# Reviewing a nanobody interface with a Bradyrhizobium DUF2285 protein

A binder at this site had to cover hydrophobic side chains without stranding the charged ones beside them. The target, a DUF2285 domain-containing protein from Bradyrhizobium, offered a mostly helical surface where valine, isoleucine and leucine lay among arginine, lysine and glutamate. All structures and binding outcomes here came from computed models of the complex, and none was measured.

Target sequence: MNRPPVDPDVADAAPNESAMTTYDEQHVVTYIRLLQAEGEGADWREVARIVLHIDPEREPERARTAYQSHLARAKWVTEQGRLLRGAGSK

Starting nanobody sequence: EVQLVESGGGVVQPGGSLRLSCAASGFTSSIILMAWYRQAAGIERELIASILTEGFIYYVDSVKGRFTISRDNSENTMYLQMNSLRAEDTGLYYCARLKSWRPPSYYWGQGTLVTVSS

In the starting model, the binder's CDR3 loop set Trp101 against target residues from Arg33 to Val51, while binder Arg102 formed a salt bridge with target Glu46. Leu33 in CDR1 met target Val29, and CDR2 reached target Ile32, Val77, Gly81 and Arg85. Numbering runs sequentially along each chain and follows no antibody scheme.

Each step mutated the reference, meaning the best binder so far, and was compared with it.

## CDR3 and the surface around target Arg33

Step 1 put isoleucine in place of both Arg102 and Pro104, and tryptophan in place of Tyr106. The model said these mutations greatly weakened the interface. Arg102 had paired with target Glu46 and Tyr106 had rested on target Val6, while Pro104 had no consistent partner. The variant could not be placed reliably on the target, so there were no new contacts to interpret and no single mutation could be blamed. The starting design remained the reference.

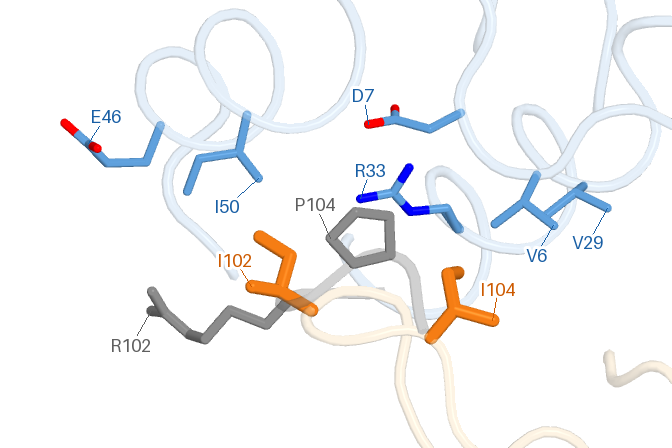
Isoleucine in place of binder Arg102 and Pro104, with old side chains gray, new ones orange, and target residues including Val6, Asp7, Arg33 and Glu46 blue. Only one of the repeated predictions is pictured each time, with dashes for its possible hydrogen bonds; a bond that most other predictions lack is treated as absent in the text.

Step 2 put valine in place of Trp101, a change predicted to hurt binding severely. The tryptophan had lain against target Arg33, Gln36, Ala37, Ala42, Glu46, Val47, Ile50 and Val51, with hydrogen bonds to target Glu40 and, through the backbone, Arg33. The valine variant found no dependable binding position and was dropped. Its short side chain probably could not fill the space occupied by the indole ring.

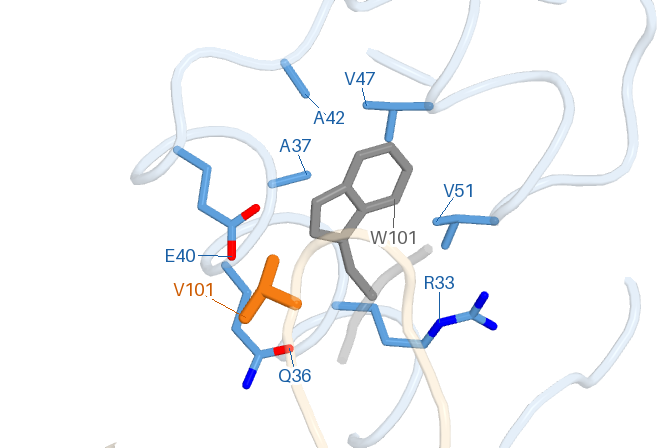
Valine in place of binder Trp101, overlaid on the earlier pose near target Arg33, Gln36, Ala37, Glu40 and Val47.

## CDR1, CDR2 and the target helices

Following step 3, asparagine in place of binder Ile32, the modelled complex was about equally stable. The isoleucine had made no lasting contact, and the asparagine only grazed target Gln36, suggesting a peripheral position. The binder shifted, adding a backbone hydrogen bond from Arg102 to target Arg33 and bringing Pro104 onto target Val6, but the mutation was not kept.

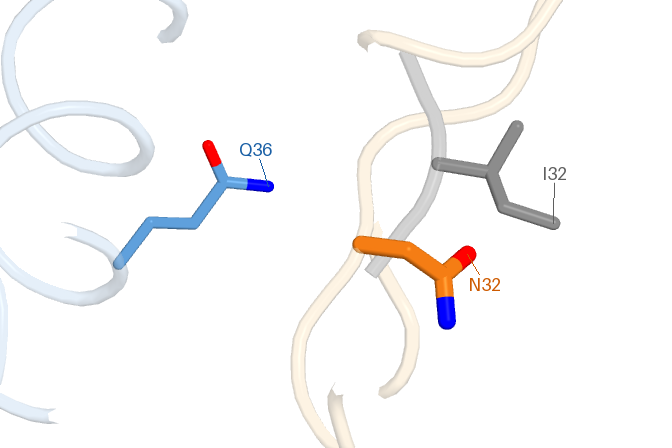
Asparagine in place of binder Ile32, beside target Gln36.

Under step 4, valine in place of Leu52 and serine in place of Pro103, predicted affinity went up. Valine kept the leucine's hydrophobic contact with target Ile32, and serine, like proline, only brushed target Arg33. Elsewhere, binder Ile31 gained a backbone hydrogen bond to target Gln36, and binder Leu47 and Pro104 met target Pro4 and Val6 respectively, although Trp101 left target Glu46. A shorter side chain or a freer backbone may have improved the seating. Both mutations entered the reference.

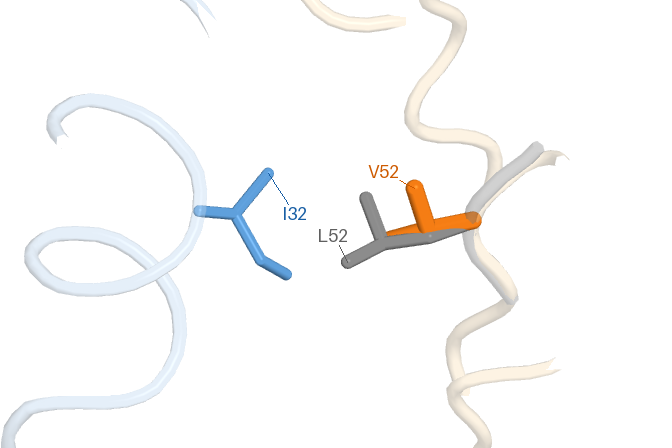
Valine in place of binder Leu52 beside target Ile32, with the old binder overlaid on the new pose.

Step 5 put methionine in place of Ile57, and the model said the interface was about as strong as before. Both side chains lay against target Arg85, so one hydrophobic group apparently served as well as the other. Binder Trp101 regained target Glu46 while binder Leu47 lost target Pro4. Isoleucine stayed.

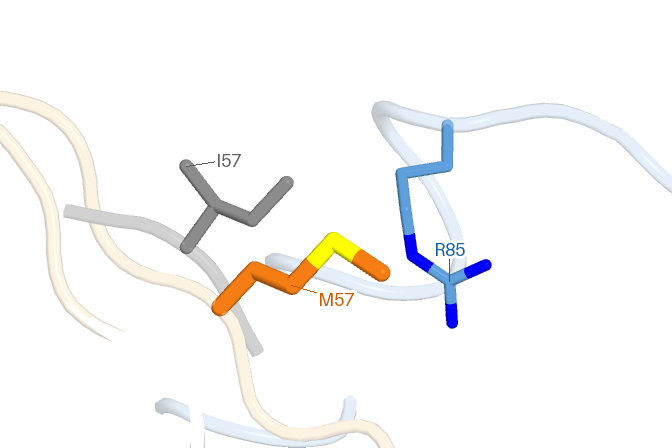
Methionine in place of binder Ile57, beside target Arg85.

Step 6 put valine in place of binder Ile32, tyrosine in place of Phe56 and phenylalanine in place of Tyr106. The combined change was predicted to help binding. The binder shifted, and the ring at position 56 moved from target Val28 and Val77 to Leu35, Lys75 and Thr78, a more polar setting that plausibly suited its new hydroxyl. The ring at 106 moved from target Val6 to Val29, while Val32 still only skimmed target Gln36.

Binder Gly55 also gained a backbone hydrogen bond to target Arg82, and Tyr58 met target Val77, though Trp101 lost its packing against target Arg33. The mutations could not be credited separately, and all three were carried forward.

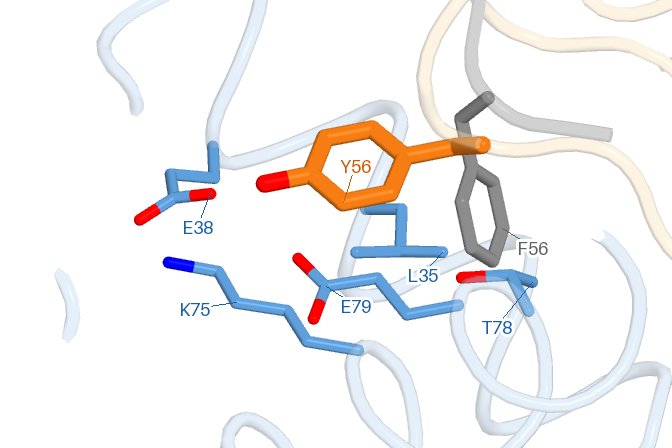
Tyrosine in place of binder Phe56 near target Leu35, Glu38, Lys75, Thr78 and Glu79, with the old binder overlaid on the new pose.

## The target's N-terminal loop and the rim of the site

Following step 7, glutamine in place of Gly55, tryptophan in place of Leu98 and aspartate in place of Pro104, the modelled complex was far less stable. Gln55 lost the glycine's backbone hydrogen bond to target Arg82. Trp98 kept target Arg33 but traded Gln36 for Val6 and Val29 as the binder moved. Proline had fitted against target Val6, Asp7 and Arg33, whereas aspartate brought a negative charge close to that same Asp7. Repulsion was one plausible cause among several, and the set was discarded.

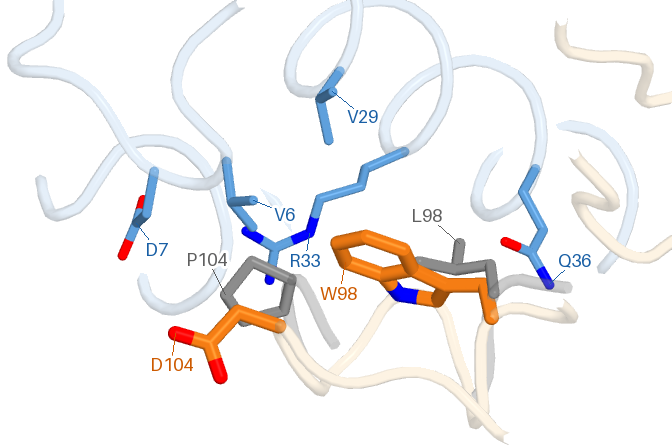
Tryptophan in place of binder Leu98 and aspartate in place of Pro104, near target Val6, Asp7, Val29, Arg33 and Gln36.

Under step 8, tyrosine in place of Val32, predicted affinity went down. Valine had lightly touched target Gln36, and the larger ring added only a glancing contact with target Ile32. The binder shifted, recovering packing against target Pro4 and Arg33, but Gly55 lost its bond to target Arg82 and Tyr56 left target Leu35 and Lys75. Extra bulk in CDR1 may have unseated CDR2. Valine stayed.

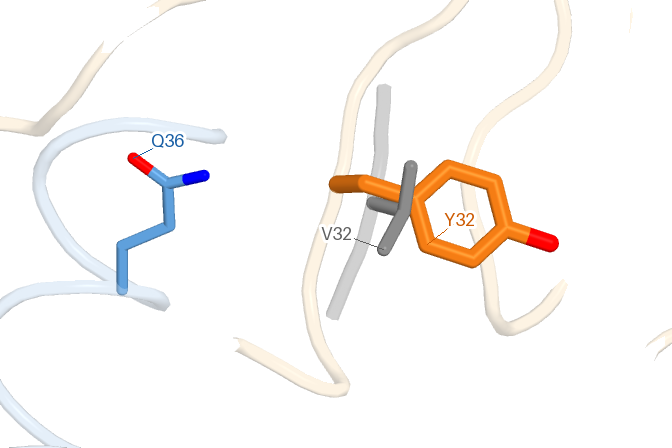
Tyrosine in place of binder Val32 beside target Gln36, with the old binder overlaid on the new pose.

Step 9 put tryptophan in place of Tyr58, lysine in place of Arg102 and aspartate in place of Pro104. The model said they weakened the interface sharply. In the shifted complex, Trp58 had no steady partner, where tyrosine had covered target Val28 and Val77. Lysine preserved the positive charge but lost arginine's salt bridge with target Glu46 and its backbone hydrogen bond to target Arg33. Asp104 again faced the like charge of target Asp7. Any of these could have contributed, and none was kept.

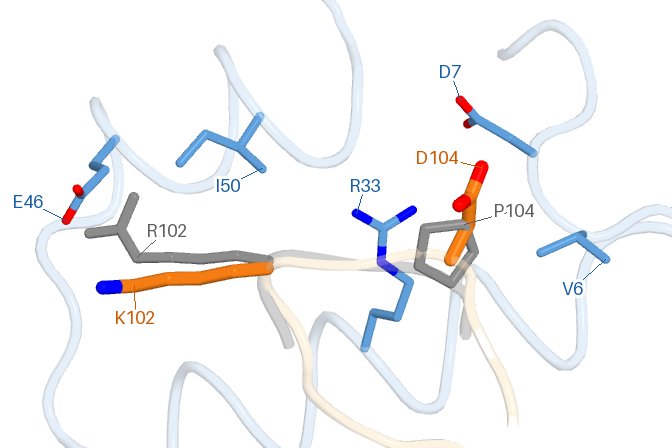
Lysine in place of binder Arg102 and aspartate in place of Pro104, near target Val6, Asp7, Arg33, Glu46 and Ile50.

Step 10 put histidine in place of Tyr59, a change predicted to hurt binding. Neither residue held a consistent target contact, so direct interactions did not explain the result. The binder moved, losing backbone hydrogen bonds to target Arg82 and Arg33 and the contact between its Tyr56 and target Lys75. Tyr59, which may have supported CDR2 from within, was retained.

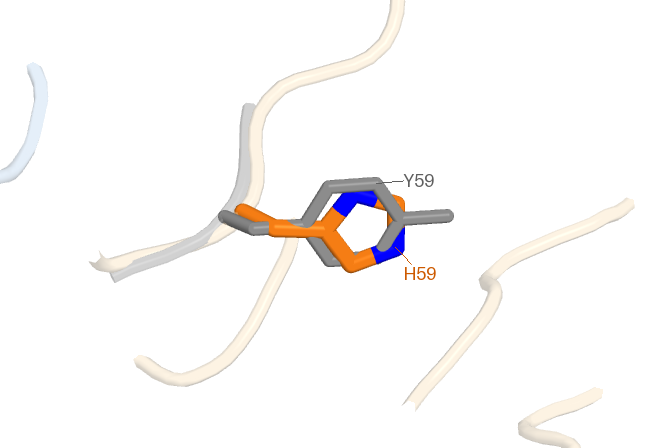
Histidine in place of binder Tyr59, with the old binder overlaid on the new pose and no target residue near enough to draw.

Following step 11, arginine in place of Ser103, the modelled complex was less stable. Both residues only grazed target Arg33. As the binder shifted, its Trp101 regained packing against that arginine, but its Arg102 lost the backbone hydrogen bond to it. A long, positive side chain may have been awkward beside another, although no direct repulsion was evident. Serine stayed.

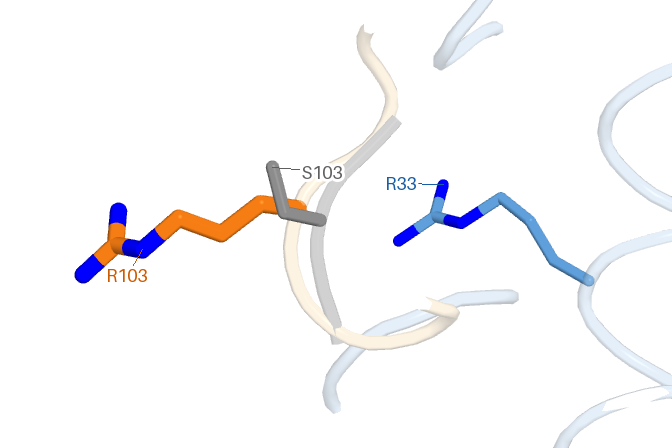
Arginine in place of binder Ser103, beside target Arg33.

## The helical face around target Gln36

Under step 12, methionine in place of Trp101, predicted affinity fell steeply. Methionine kept the backbone hydrogen bond to target Arg33 and still met target Ala37, Glu46 and Val47, but no longer covered Gln36, Ala42, Ile50 or Val51. Together with the valine result, this suggested that hydrophobic character alone was insufficient and that the pocket favored a broad, rigid ring. Tryptophan was retained.

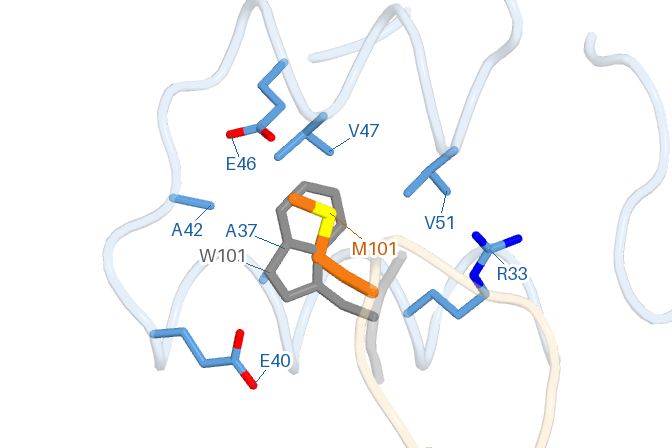
Methionine in place of binder Trp101, among target Arg33, Ala37, Ala42, Glu46, Val47 and Val51.

Step 13 put alanine in place of Leu33, and the model said this greatly strengthened the interface. Alanine gave up the leucine's packing against target Ile32 but kept the backbone hydrogen bond to target Gln36. Binder Val32 now settled against that glutamine and Ser103 gained a backbone hydrogen bond to target Arg33, while Gly55 lost its bond to target Arg82. The leucine may have acted as a spacer, touching the target while holding its neighbours away. This variant became the reference.

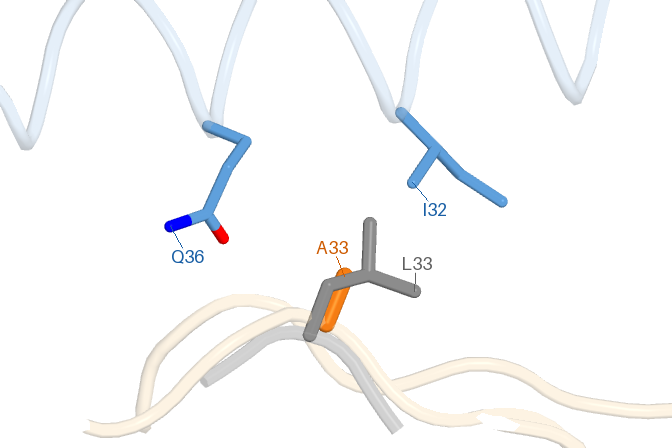
Alanine in place of binder Leu33, near target Ile32 and Gln36.

## The flanks at target Ile50 and Glu79

Step 14 put aspartate in place of Ser50 and tyrosine in place of Arg102. The change was predicted to be roughly neutral for binding. Binder position 50 stayed against target Ile32, and tyrosine preserved the contact with target Ile50. Backbone hydrogen bonds from binder positions 102 and 103 to target Arg33 disappeared, and binder Lys64 approached the like charge of target Arg82. A new bond between the backbones of binder Ile57 and target Glu79 may have compensated. The reference was unchanged.

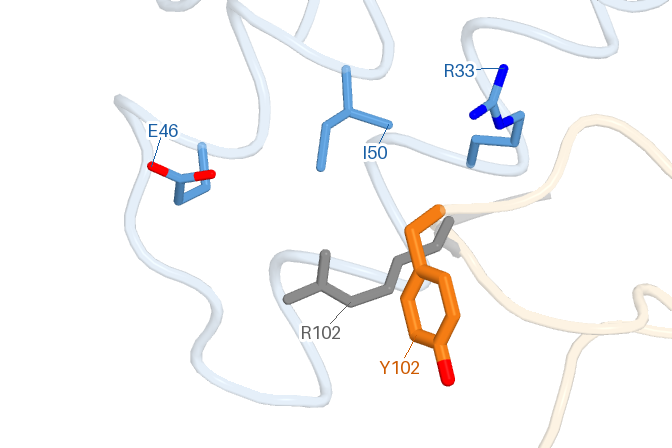
Tyrosine in place of binder Arg102, near target Arg33, Glu46 and Ile50.

Following step 15, asparagine in place of both Arg102 and Pro104, the modelled complex was less stable. Asn102 still met target Ile50 but lacked the backbone bond to target Arg33. Asn104 formed a hydrogen bond with target Asp7 yet gave up proline's contacts with target Val6 and Arg33, and binder Val32 loosened from target Gln36. The new polar bond apparently did not repay these losses, and both mutations were dropped.

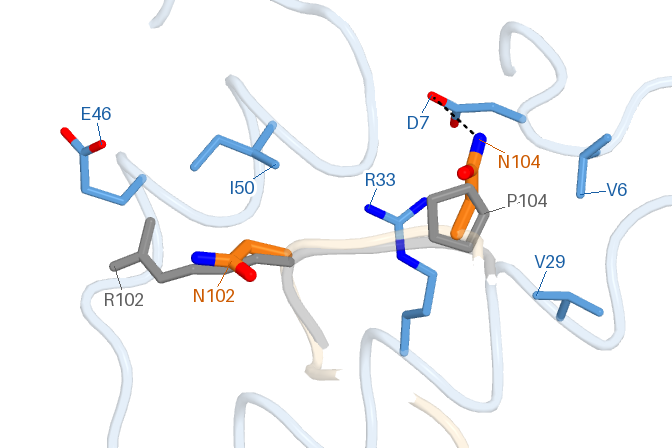
Asparagine in place of binder Arg102 and Pro104, near target Val6, Asp7, Arg33, Glu46 and Ile50.

Under step 16, arginine in place of Tyr56 and glutamine in place of Ile57, predicted affinity held about steady. Arginine covered target Leu35, Lys75, Thr78 and Glu79 as tyrosine had, adding a salt bridge to that glutamate and a hydrogen bond to the lysine's backbone. It also lay near the positive target Arg82, which may have cancelled the benefit. Position 57 remained in light contact, and binder Thr53 reached target Gln36. Neither mutation was adopted.

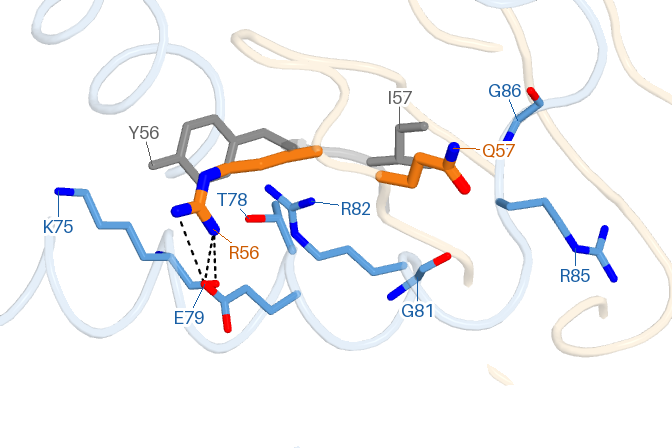
Arginine in place of binder Tyr56 and glutamine in place of Ile57, near target Lys75, Thr78, Glu79, Arg82 and Arg85.

Step 17 put glutamate in place of both Gly55 and Ser103, and the model said this left the strength of the interface essentially intact. Both positions lay near target arginines, yet no salt bridge formed. Glu55 lost the glycine's faint contacts with target Thr78, Glu79 and Arg82, and Glu103 only brushed target Arg33, where serine had made a backbone hydrogen bond. Binder Val32 also eased off target Gln36. The contacts did not explain why these losses cost so little, and the reference stood.

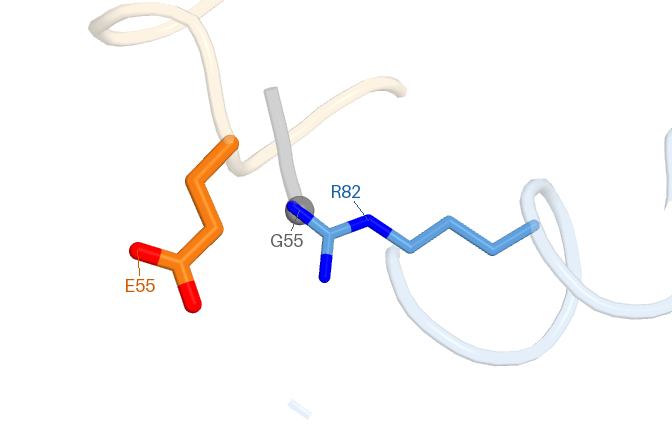
Glutamate in place of binder Gly55, near target Arg82.

## The interface as a whole

The best design was the reference from step 13, with a confidently modelled interface and far better predicted binding than the start. It carried valine in place of Ile32 and Leu52, alanine in place of Leu33, tyrosine in place of Phe56, serine in place of Pro103 and phenylalanine in place of Tyr106.

Final nanobody sequence: EVQLVESGGGVVQPGGSLRLSCAASGFTSSIVAMAWYRQAAGIERELIASIVTEGYIYYVDSVKGRFTISRDNSENTMYLQMNSLRAEDTGLYYCARLKSWRSPSFYWGQGTLVTVSS

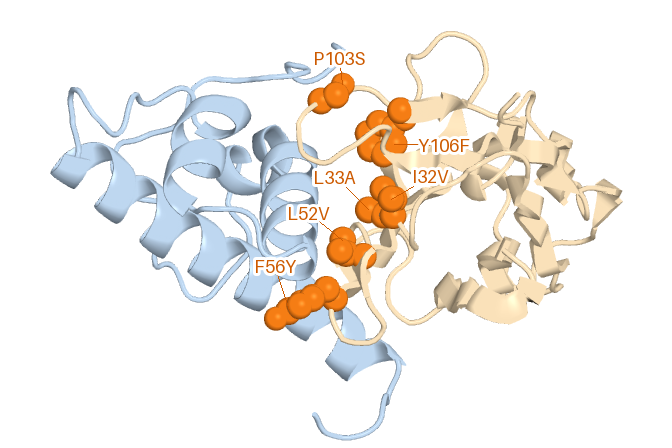
The whole final complex, with the target pale blue, the binder pale orange, and side chains that differ from the start as orange spheres.

The predictions most clearly favored tryptophan at binder position 101, filling the pocket lined by target Ala37, Ala42, Val47, Ile50 and Val51, and alanine over leucine at binder position 33. Backbone hydrogen bonds to target Arg33 and Gln36 surrounded this core. Proline at 104 appeared to suit the surface formed by target Val6, Asp7 and Arg33, since every variant lacking it fared worse, although it was never mutated alone.

The favored design also had compact valines at binder positions 32 and 52, serine at 103, phenylalanine at 106 against target Val29, and tyrosines at 56 and 58 near target Lys75 and Val77. Support for these came mostly from combined mutations. Position 57 tolerated methionine, and in paired changes 56 accepted arginine and 102 accepted tyrosine, both large enough to preserve the existing packing.

The predictions argued against shrinking binder Trp101, enlarging position 32 to tyrosine, or placing histidine at 59 or arginine at 103, and probably against a negative charge beside target Asp7. No variant that added a charge improved on its reference. Despite the target's many charged residues, the models favored a close fit around a large aromatic anchor.